User: The target is a GGDEF domain protein from Candidatus Symbiobacter mobilis.

Target sequence: MYGALMLLDLDHFKPLNDQYGHAVGDLLLIEVADRLRASVREVDTVARLGGDEFVVTLASLHEDAATSVGQARTIADKILDALSRPYMLTPDMRAPQCIQHHCSASIGVAVFSVAPTACV

Starting nanobody, numbered sequentially along the chain: QVQLVESGGGLVQAGGSLRLSCAASGITSLILFMAWYRQDPGKQRALVARIIIGDSIKYDDSVKGRFTISRDNAKNTVHLQMNSLKPEDTAVYYCNAFVRENLRQYWGQGTQVTVSS

Modelled complex:
Amino acid sequence: MYGALMLLDLDHFKPLNDQYGHAVGDLLLIEVADRLRASVREVDTVARLGGDEFVVTLASLHEDAATSVGQARTIADKILDALSRPYMLTPDMRAPQCIQHHCSASIGVAVFSVAPTACV
Amino acid sequence: QVQLVESGGGLVQAGGSLRLSCAASGITSLILFMAWYRQDPGKQRALVARIIIGDSIKYDDSVKGRFTISRDNAKNTVHLQMNSLKPEDTAVYYCNAFVRENLRQYWGQGTQVTVSS
């Protein structure tokens, strides 16, 4: 049985913080986390390592390594597509200017063997 | 118990080199990645370099071309070769490992790197 580790770094996150401040950066990070969770199953894990980095772990892909690599790639492509859609960030409701931001991510993927677990 | 022990820090003149090492002991599960972070006084830890299983590597832009991360599979050890050191590289450097079993990060105690002008 195989699982996968995905490590994600957001492109252009530092320039967003530099231009609009950390409050806007935090809004982006929240939306990214939401899109990541929507792109994976409930049994999968999304966590932030810090800064603009996220980890996604995929539980129990397949017993065949090659099939598991294909499944991980499909999910990685789904994630990249979801993160590429525009972000509409509104930091101040009193006098809002909606900030439209476009973001891509760099994803590193590693497939690893998972020892069988007897779950009831 | 997983423990990370750093070594190789110290004082060096600008333009010099240091090699940091981190040995992981107590490994009972797969290490998914190992990394080096740095911490400046009053700031949060920042990634310097990471190597994941399958040997993909990420560097912070400020160290690309000067630092090289490598892994010694036989000893569960990660190294950071630090060349062309600058005074702004002065920081405490921490070894970090991410372990599959509980999706937990483990941290070393840190090693001081000081680069004098």
């Amino acid at each position: 049985m195989y699982g996968a580790l995905m490590l994600l770094d957001l492109d252009h996150f530092k320039p967003l913080n530099d231009q609009y401040g950390h409050a806007v950066g935090d809004l982006l990070l929240i939306e990214v986390a939401d899109r990541l969770r929507a792109s994976v199953r409930e049994v999968d894990t999304v966590a932030r390592l810090g800064g603009d980095e996220f980890v996604v772990t995929l539980a129990s892909l397949h017993e065949d390594a090659a099939t598991s690599v294909g499944q991980a790639r499909t999910i990685a492509d789904k994630i990249l597509d979801a993160l590429s859609r525009p972000y509409m960030l509104t930091p101040d409701m009193r006098a809002p200017q909606c900030i439209q931001h476009h973001c891509s991510a760099s994803i590193g993927v590693a497939v690893f063997s998972v020892a069988p677990t007897a779950c009831v | 118990q997983v423990q990370l022990v750093e070594s190789g820090g110290g004082l060096v003149q600008a333009g010099g080199s240091l090699r940091l090492s981190c040995a992981a002991s107590g490994i009972t599960s797969l290490i998914l990645f190992m990394a080096w972070y740095r911490q400046d006084p009053g700031k949060q830890r920042a990634l310097v370099a990471r190597i994941i299983i399958g040997d993909s590597i990420k560097y912070d832009d400020s160290v690309k071309g000067r630092f090289t991360i490598s892994r010694d599979n036989a000893k569960n050890t990660v190294h950071l070769q630090m060349n062309s050191l600058k005074p702004e590289d002065t920081a405490v450097y921490y070894c970090n490992a991410f372990v599959r079993e509980n999706l937990r990060q483990y941290w070393g105690q840190g090693t001081q790197v000081t680069v004098s002008s």

Reply: Every structure and change in binding described here is computed, not measured.

User: Before I put L32I/I53Y on the order sheet, is it predicted to hurt binding?

Reply: Yes, predicted binding suffers. In the starting design, our baseline, binder L32 in CDR1 touches target L5 and F112, while binder I53 in CDR2 touches target A110 and F112. The variant has no reliable placement. Altered branching or extra bulk may spoil the fit around F112, but neither mutation can be singled out.

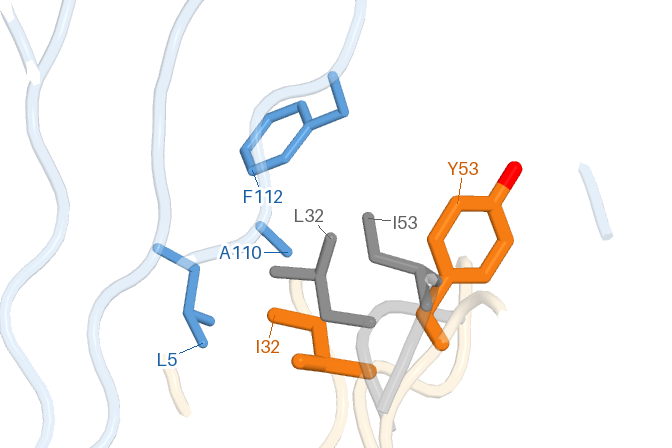
L32I/I53Y near target L5, A110 and F112, with old side chains gray, new ones orange and target residues blue. The close-ups each come from a single predicted structure, whose polar contacts are dashed; the text counts only contacts that most of the models share.

User: In which direction does R50N/K58H push predicted binding?

Reply: Downward. These CDR2 residues form salt bridges, binder R50 with target E53 and binder K58 with target D9. Asparagine is neutral and histidine mostly so, which probably costs both attractions, though the variant's modelled position is too uncertain to tell.

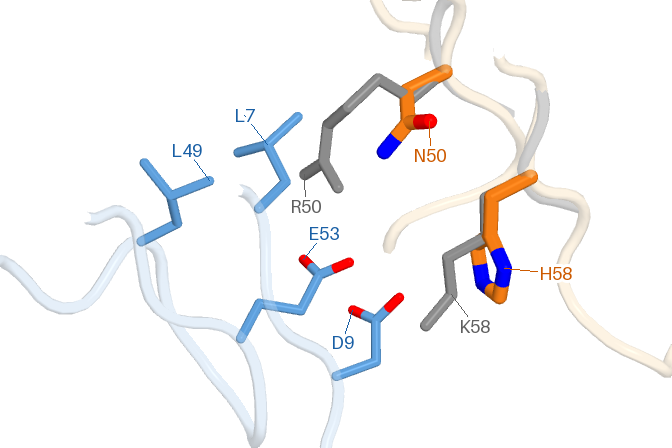
R50N/K58H laid onto the baseline pose, with target L7, D9, L49 and E53.

User: Describe the change in predicted affinity resulting from R50L.

Reply: Predicted affinity falls, and no dependable binding arrangement emerges. Leucine cannot replace arginine's salt bridge to target E53. Binder K58 is still present, so losing R50 alone is enough to do harm.

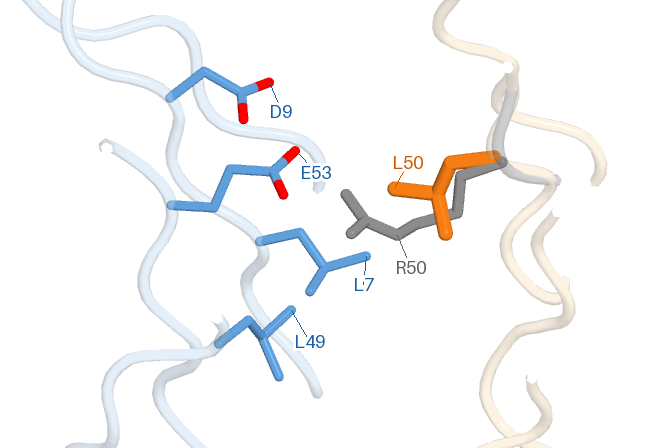
R50L laid onto the baseline pose, with target L7, D9, L49 and E53.

User: Summarise the expected binding consequence of the L30S variant.

Reply: Essentially unaltered binding is expected. Binder L30 in CDR1 rests against target F112, whereas the small, polar serine makes no lasting contact. Binder I52 gains a contact with target A110, which may compensate. The baseline keeps L30.

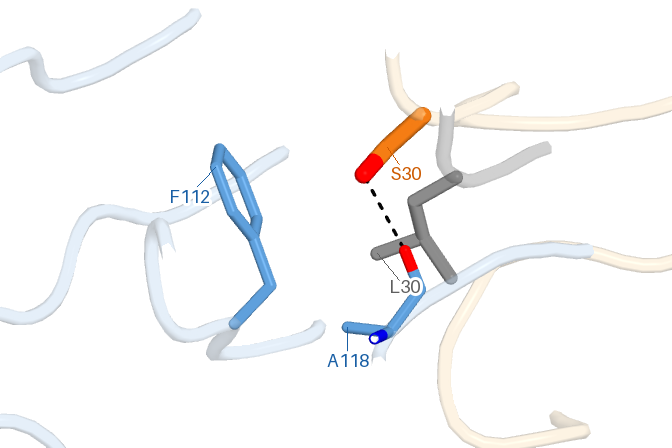
L30S with target F112 and A118.

User: Before I order K58H by itself, is it predicted to hurt binding?

Reply: Yes, predicted binding weakens. Lysine lies against target D9 and pairs with its charge; with histidine, the complex cannot be modelled with confidence. A shorter, largely uncharged side chain probably serves this acidic spot poorly, even with binder R50 intact.

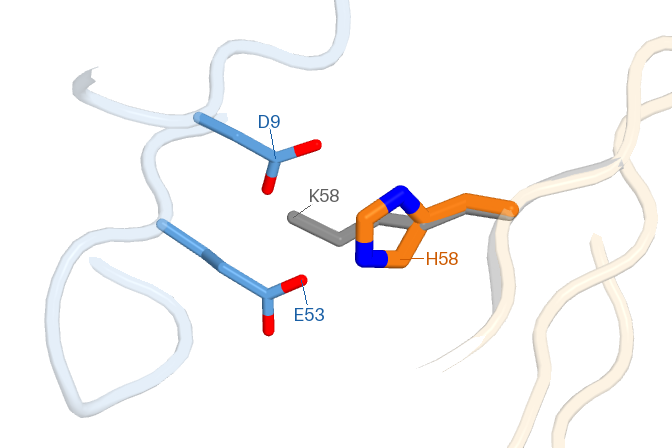
K58H laid onto the baseline pose, with target D9 and E53.

User: Which way does F33I/I53V move predicted binding?

Reply: Nowhere much, so the baseline stands. Binder F33 in CDR1 touches target L7 and L49, and isoleucine keeps only L49. Valine at binder position 53 keeps target F112 and trades A110 for L5. Binder I52 also reaches target L5, and binder F98 reaches target A47. The smaller hydrophobic pair seems to redistribute the packing at little cost.

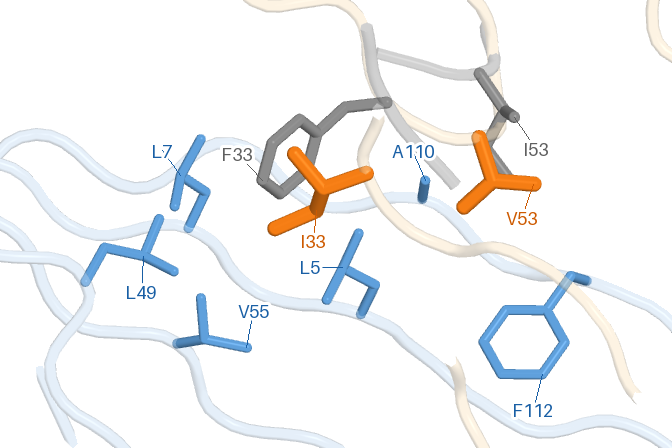
F33I/I53V with target L5, L7, L49, V55, A110 and F112.

User: How does predicted affinity change with L30F?

Reply: It holds about steady, and the mutation is not kept. Where leucine lies against target F112, the larger phenylalanine only grazes F112 and S113. The binder shifts, and its I52 picks up target L5 and A110. With serine also tolerated, position 30 appears undemanding.

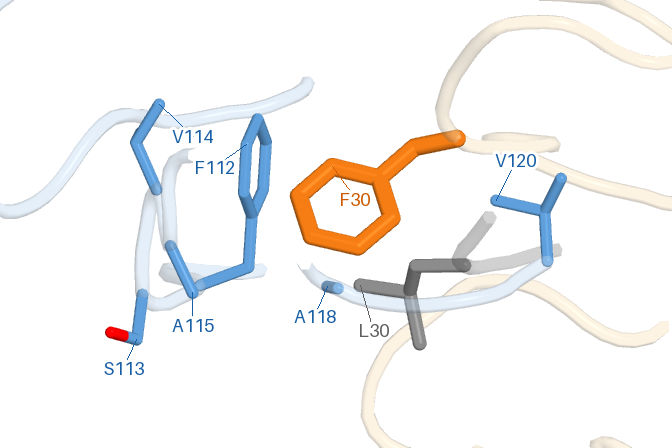
L30F with target F112, S113, V114, A115, A118 and V120.

User: Sum up what I53G is expected to do to binding.

Reply: Reduced binding is expected. Glycine removes the side chain that meets target A110 and F112, and the binder no longer has a convincing placement. Lost hydrophobic contact or a floppier CDR2 could be responsible; valine, tolerated alongside F33I, avoids both extremes.

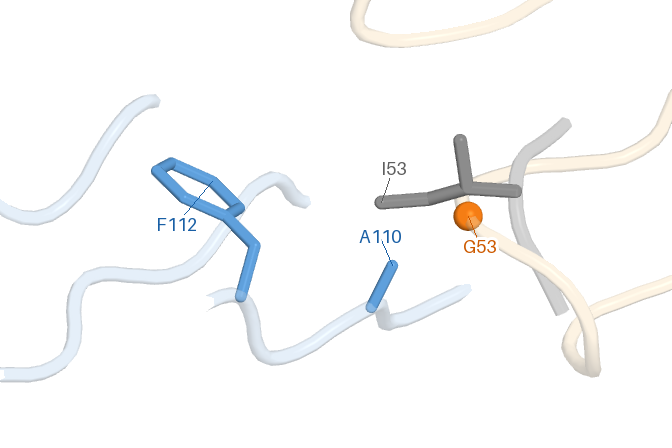
I53G with target A110 and F112.

User: If I order F98V, should I expect binding to suffer?

Reply: No, it is predicted to be essentially neutral, and the baseline keeps F98. This CDR3 ring contacts target V55, while valine merely brushes target L49. New contacts may offset the loss: binder I52 with target L5, binder R100 with target V114, and binder L103 with target A47.

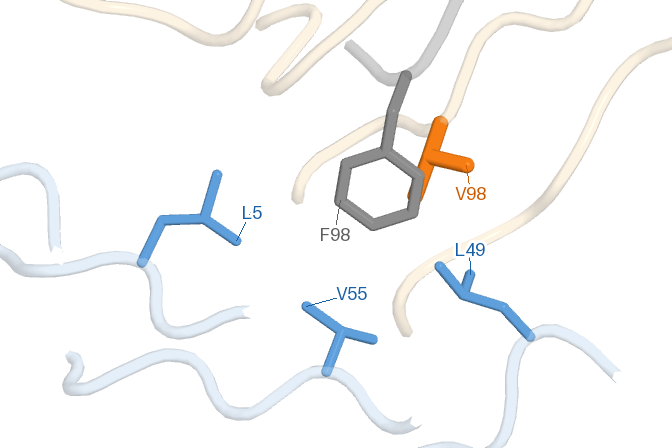
F98V with target L5, L49 and V55.

User: In which direction does T28S/L103Q push predicted binding?

Reply: Upward, and this variant becomes the baseline. Binder position 28 in CDR1 has no persistent target contact with either residue. In CDR3, binder L103 touches target T45 and T57, and glutamine keeps T45. Binder I52 gains target L5. A polar amide plausibly suits the threonines' hydroxyl groups, but these contacts don't clearly explain the gain, and neither mutation is tested alone.

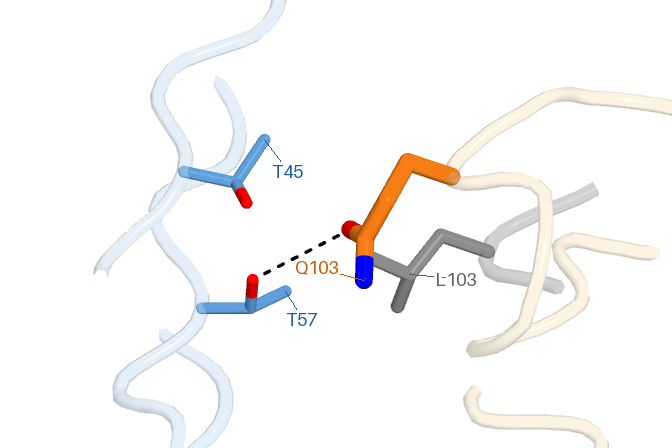
L103Q with target T45 and T57.

User: Describe what F33R does to predicted affinity.

Reply: Predicted affinity falls sharply. The phenylalanine sits against target L7 and L49, and with arginine no trustworthy complex emerges. Burying a charge among leucines is probably costly, whereas hydrophobic isoleucine is tolerated here alongside I53V.

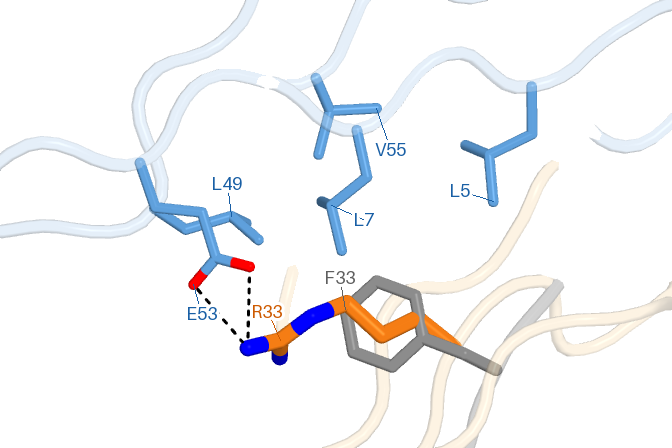
F33R with target L5, L7, L49, E53 and V55.

User: Summarise the predicted effect of I52E on binding.

Reply: Greatly reduced binding is predicted. Binder I52 in CDR2 contacts target L5 in the baseline, and the glutamate variant's position is unresolved. A carboxylate would likely give up its surrounding water and find no partner on this greasy surface.

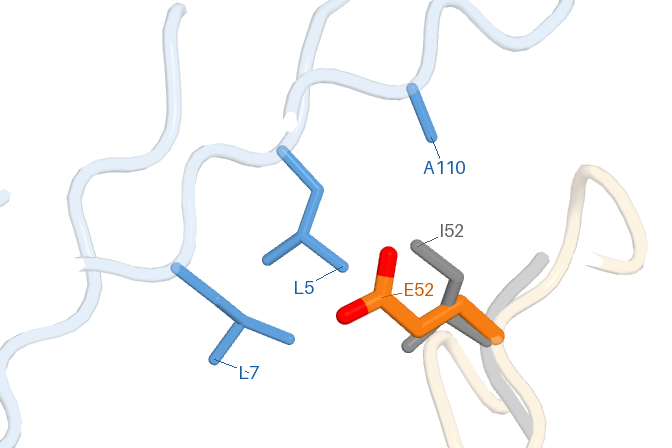
I52E laid onto the baseline pose, with target L5, L7 and A110.

User: Before R50M goes on the order sheet, is it predicted to hurt binding?

Reply: Yes, predicted binding suffers badly, and the binder's placement becomes unreliable. Methionine is long and flexible like arginine but cannot form the salt bridge to target E53. Together with the asparagine and leucine variants, this suggests that the positive charge matters more than length.

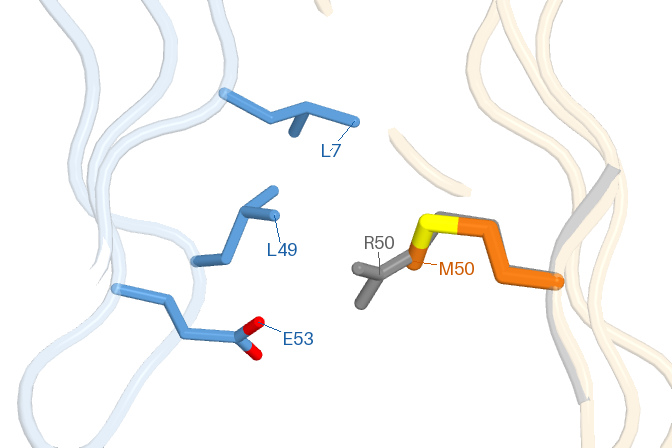
R50M laid onto the baseline pose, with target L7, L49 and E53.

User: Which way does R100Y send predicted binding?

Reply: Upward, so Y100 joins the baseline. Binder R100 in CDR3 touches target F112 and V114 and hydrogen bonds to the backbone of target A59. Tyrosine loses that bond, keeps F112 and V114, and adds target T57. A broad aromatic ring probably fits this mostly nonpolar patch better than a charged group does.

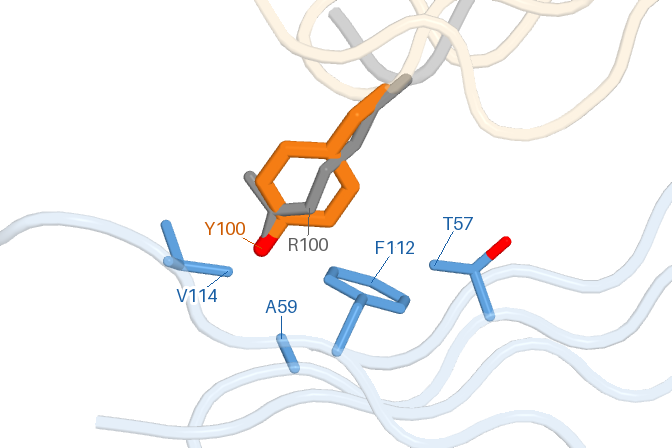
R100Y with target T57, A59, F112 and V114.

User: What change in predicted affinity follows from L32F/Q103L?

Reply: Predicted affinity drops steeply. In the current baseline, binder Q103 touches and hydrogen bonds to target T45 and T57; leucine retains only a contact with T45. Binder F32 meets target L5 and F112, as L32 does, but the whole binder shifts. Its Y37 gains a hydrogen bond to target E53, while its I52 loses target L5, its Y100 loses target T57, and its K58 loses a salt bridge that this baseline makes with target E53. Lost hydrogen bonds, extra bulk at position 32, or both could be to blame.

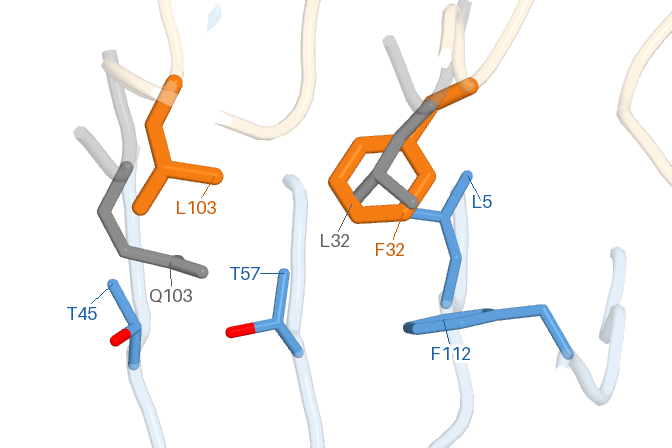
L32F/Q103L with target L5, T45, T57 and F112.

User: Summarise the expected binding consequence of L30F/I53Y.

Reply: Much weaker binding is expected. Both binder positions touch target F112 before and after, but binder I52 loses target L5 and binder K58 loses its salt bridge to target E53. Since L30F is neutral on the starting design and I53Y appears in both unfavorable pairings that include it, tyrosine's bulk is a reasonable suspect. It is never tested alone, however, and the two rings could be harmful together.

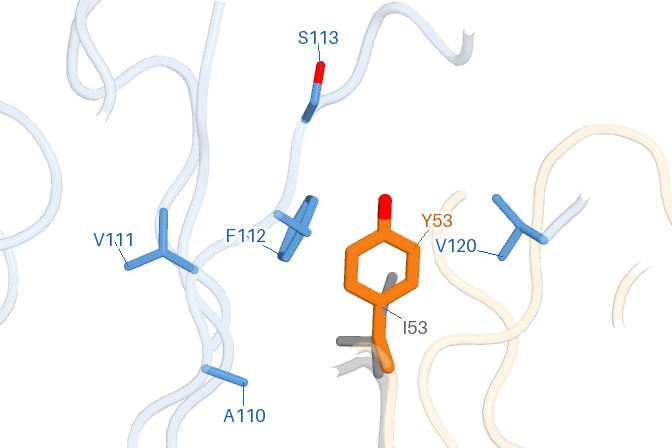
I53Y with target A110, V111, F112, S113 and V120.

User: Before I order G54D, is it predicted to hurt binding?

Reply: No, it is predicted to help, and it is carried forward. Binder G54 in CDR2 makes no consistent target contact, whereas aspartate rests against target A110. Binder I52 loses target L5. No salt bridge appears for the aspartate, so the contacts only partly explain the gain; replacing glycine may also steady the loop.

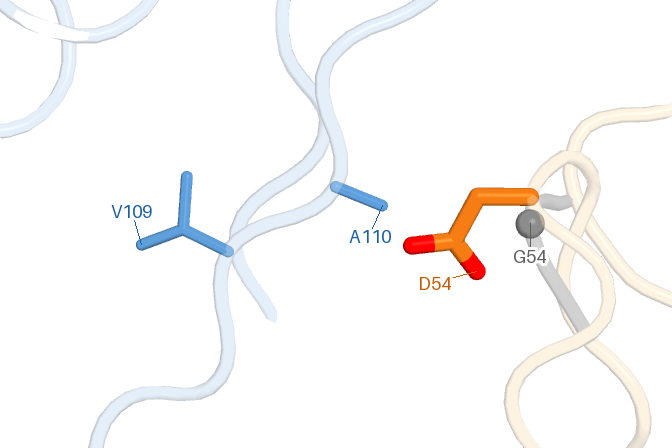
G54D with target V109 and A110.

User: Which design comes out best overall?

Reply: The one carrying T28S/G54D/R100Y/L103Q. It is predicted to bind far better than the starting nanobody, though its modelled interface is only moderately certain.

Final sequence: QVQLVESGGGLVQAGGSLRLSCAASGISSLILFMAWYRQDPGKQRALVARIIIDDSIKYDDSVKGRFTISRDNAKNTVHLQMNSLKPEDTAVYYCNAFVYENQRQYWGQGTQVTVSS

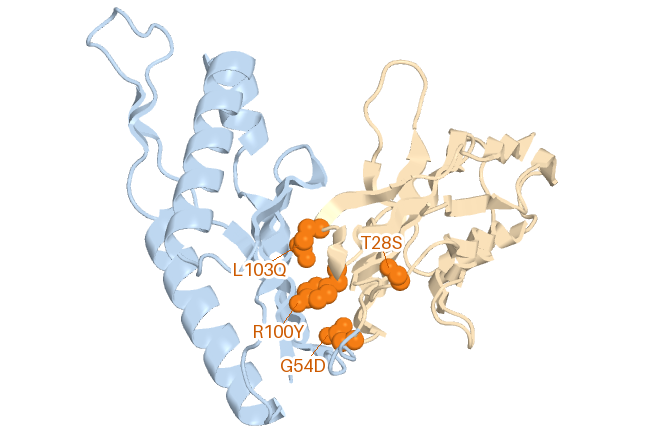
The whole final complex, with the target pale blue, the binder pale orange and the side chains that differ from the start as orange spheres.

User: What does this target want from a binder?

Reply: The predictions favor hydrophobic coverage of its strands, with charged and polar partners alongside. In the final model, binder L32 meets target L5 and F112, binder I53 meets F112, binder I52 meets target L7, and binder F33 meets target L49. Moderately sized aliphatic side chains appear to suit positions 32, 52 and 53, while position 33 accepts phenylalanine or, alongside V53, isoleucine.

They also favor positive charges at binder R50 and K58, opposite target E53 and D9, and an aromatic Y100 across target T57, F112 and V114. Binder D54 is favored beside target A110. Binder Q103 offers hydrogen bonds to target T45 and T57, although its benefit is never isolated. Binder Q105 hydrogen bonds to the backbone of target L49 but is untested, and binder positions 30 and 98 are forgiving.

The predictions argue against removing the charge at binder position 50 or 58, introducing one at 33 or 52, and cutting 53 down to glycine. Large rings at 32 or 53 also look risky, though that evidence comes only from paired mutations.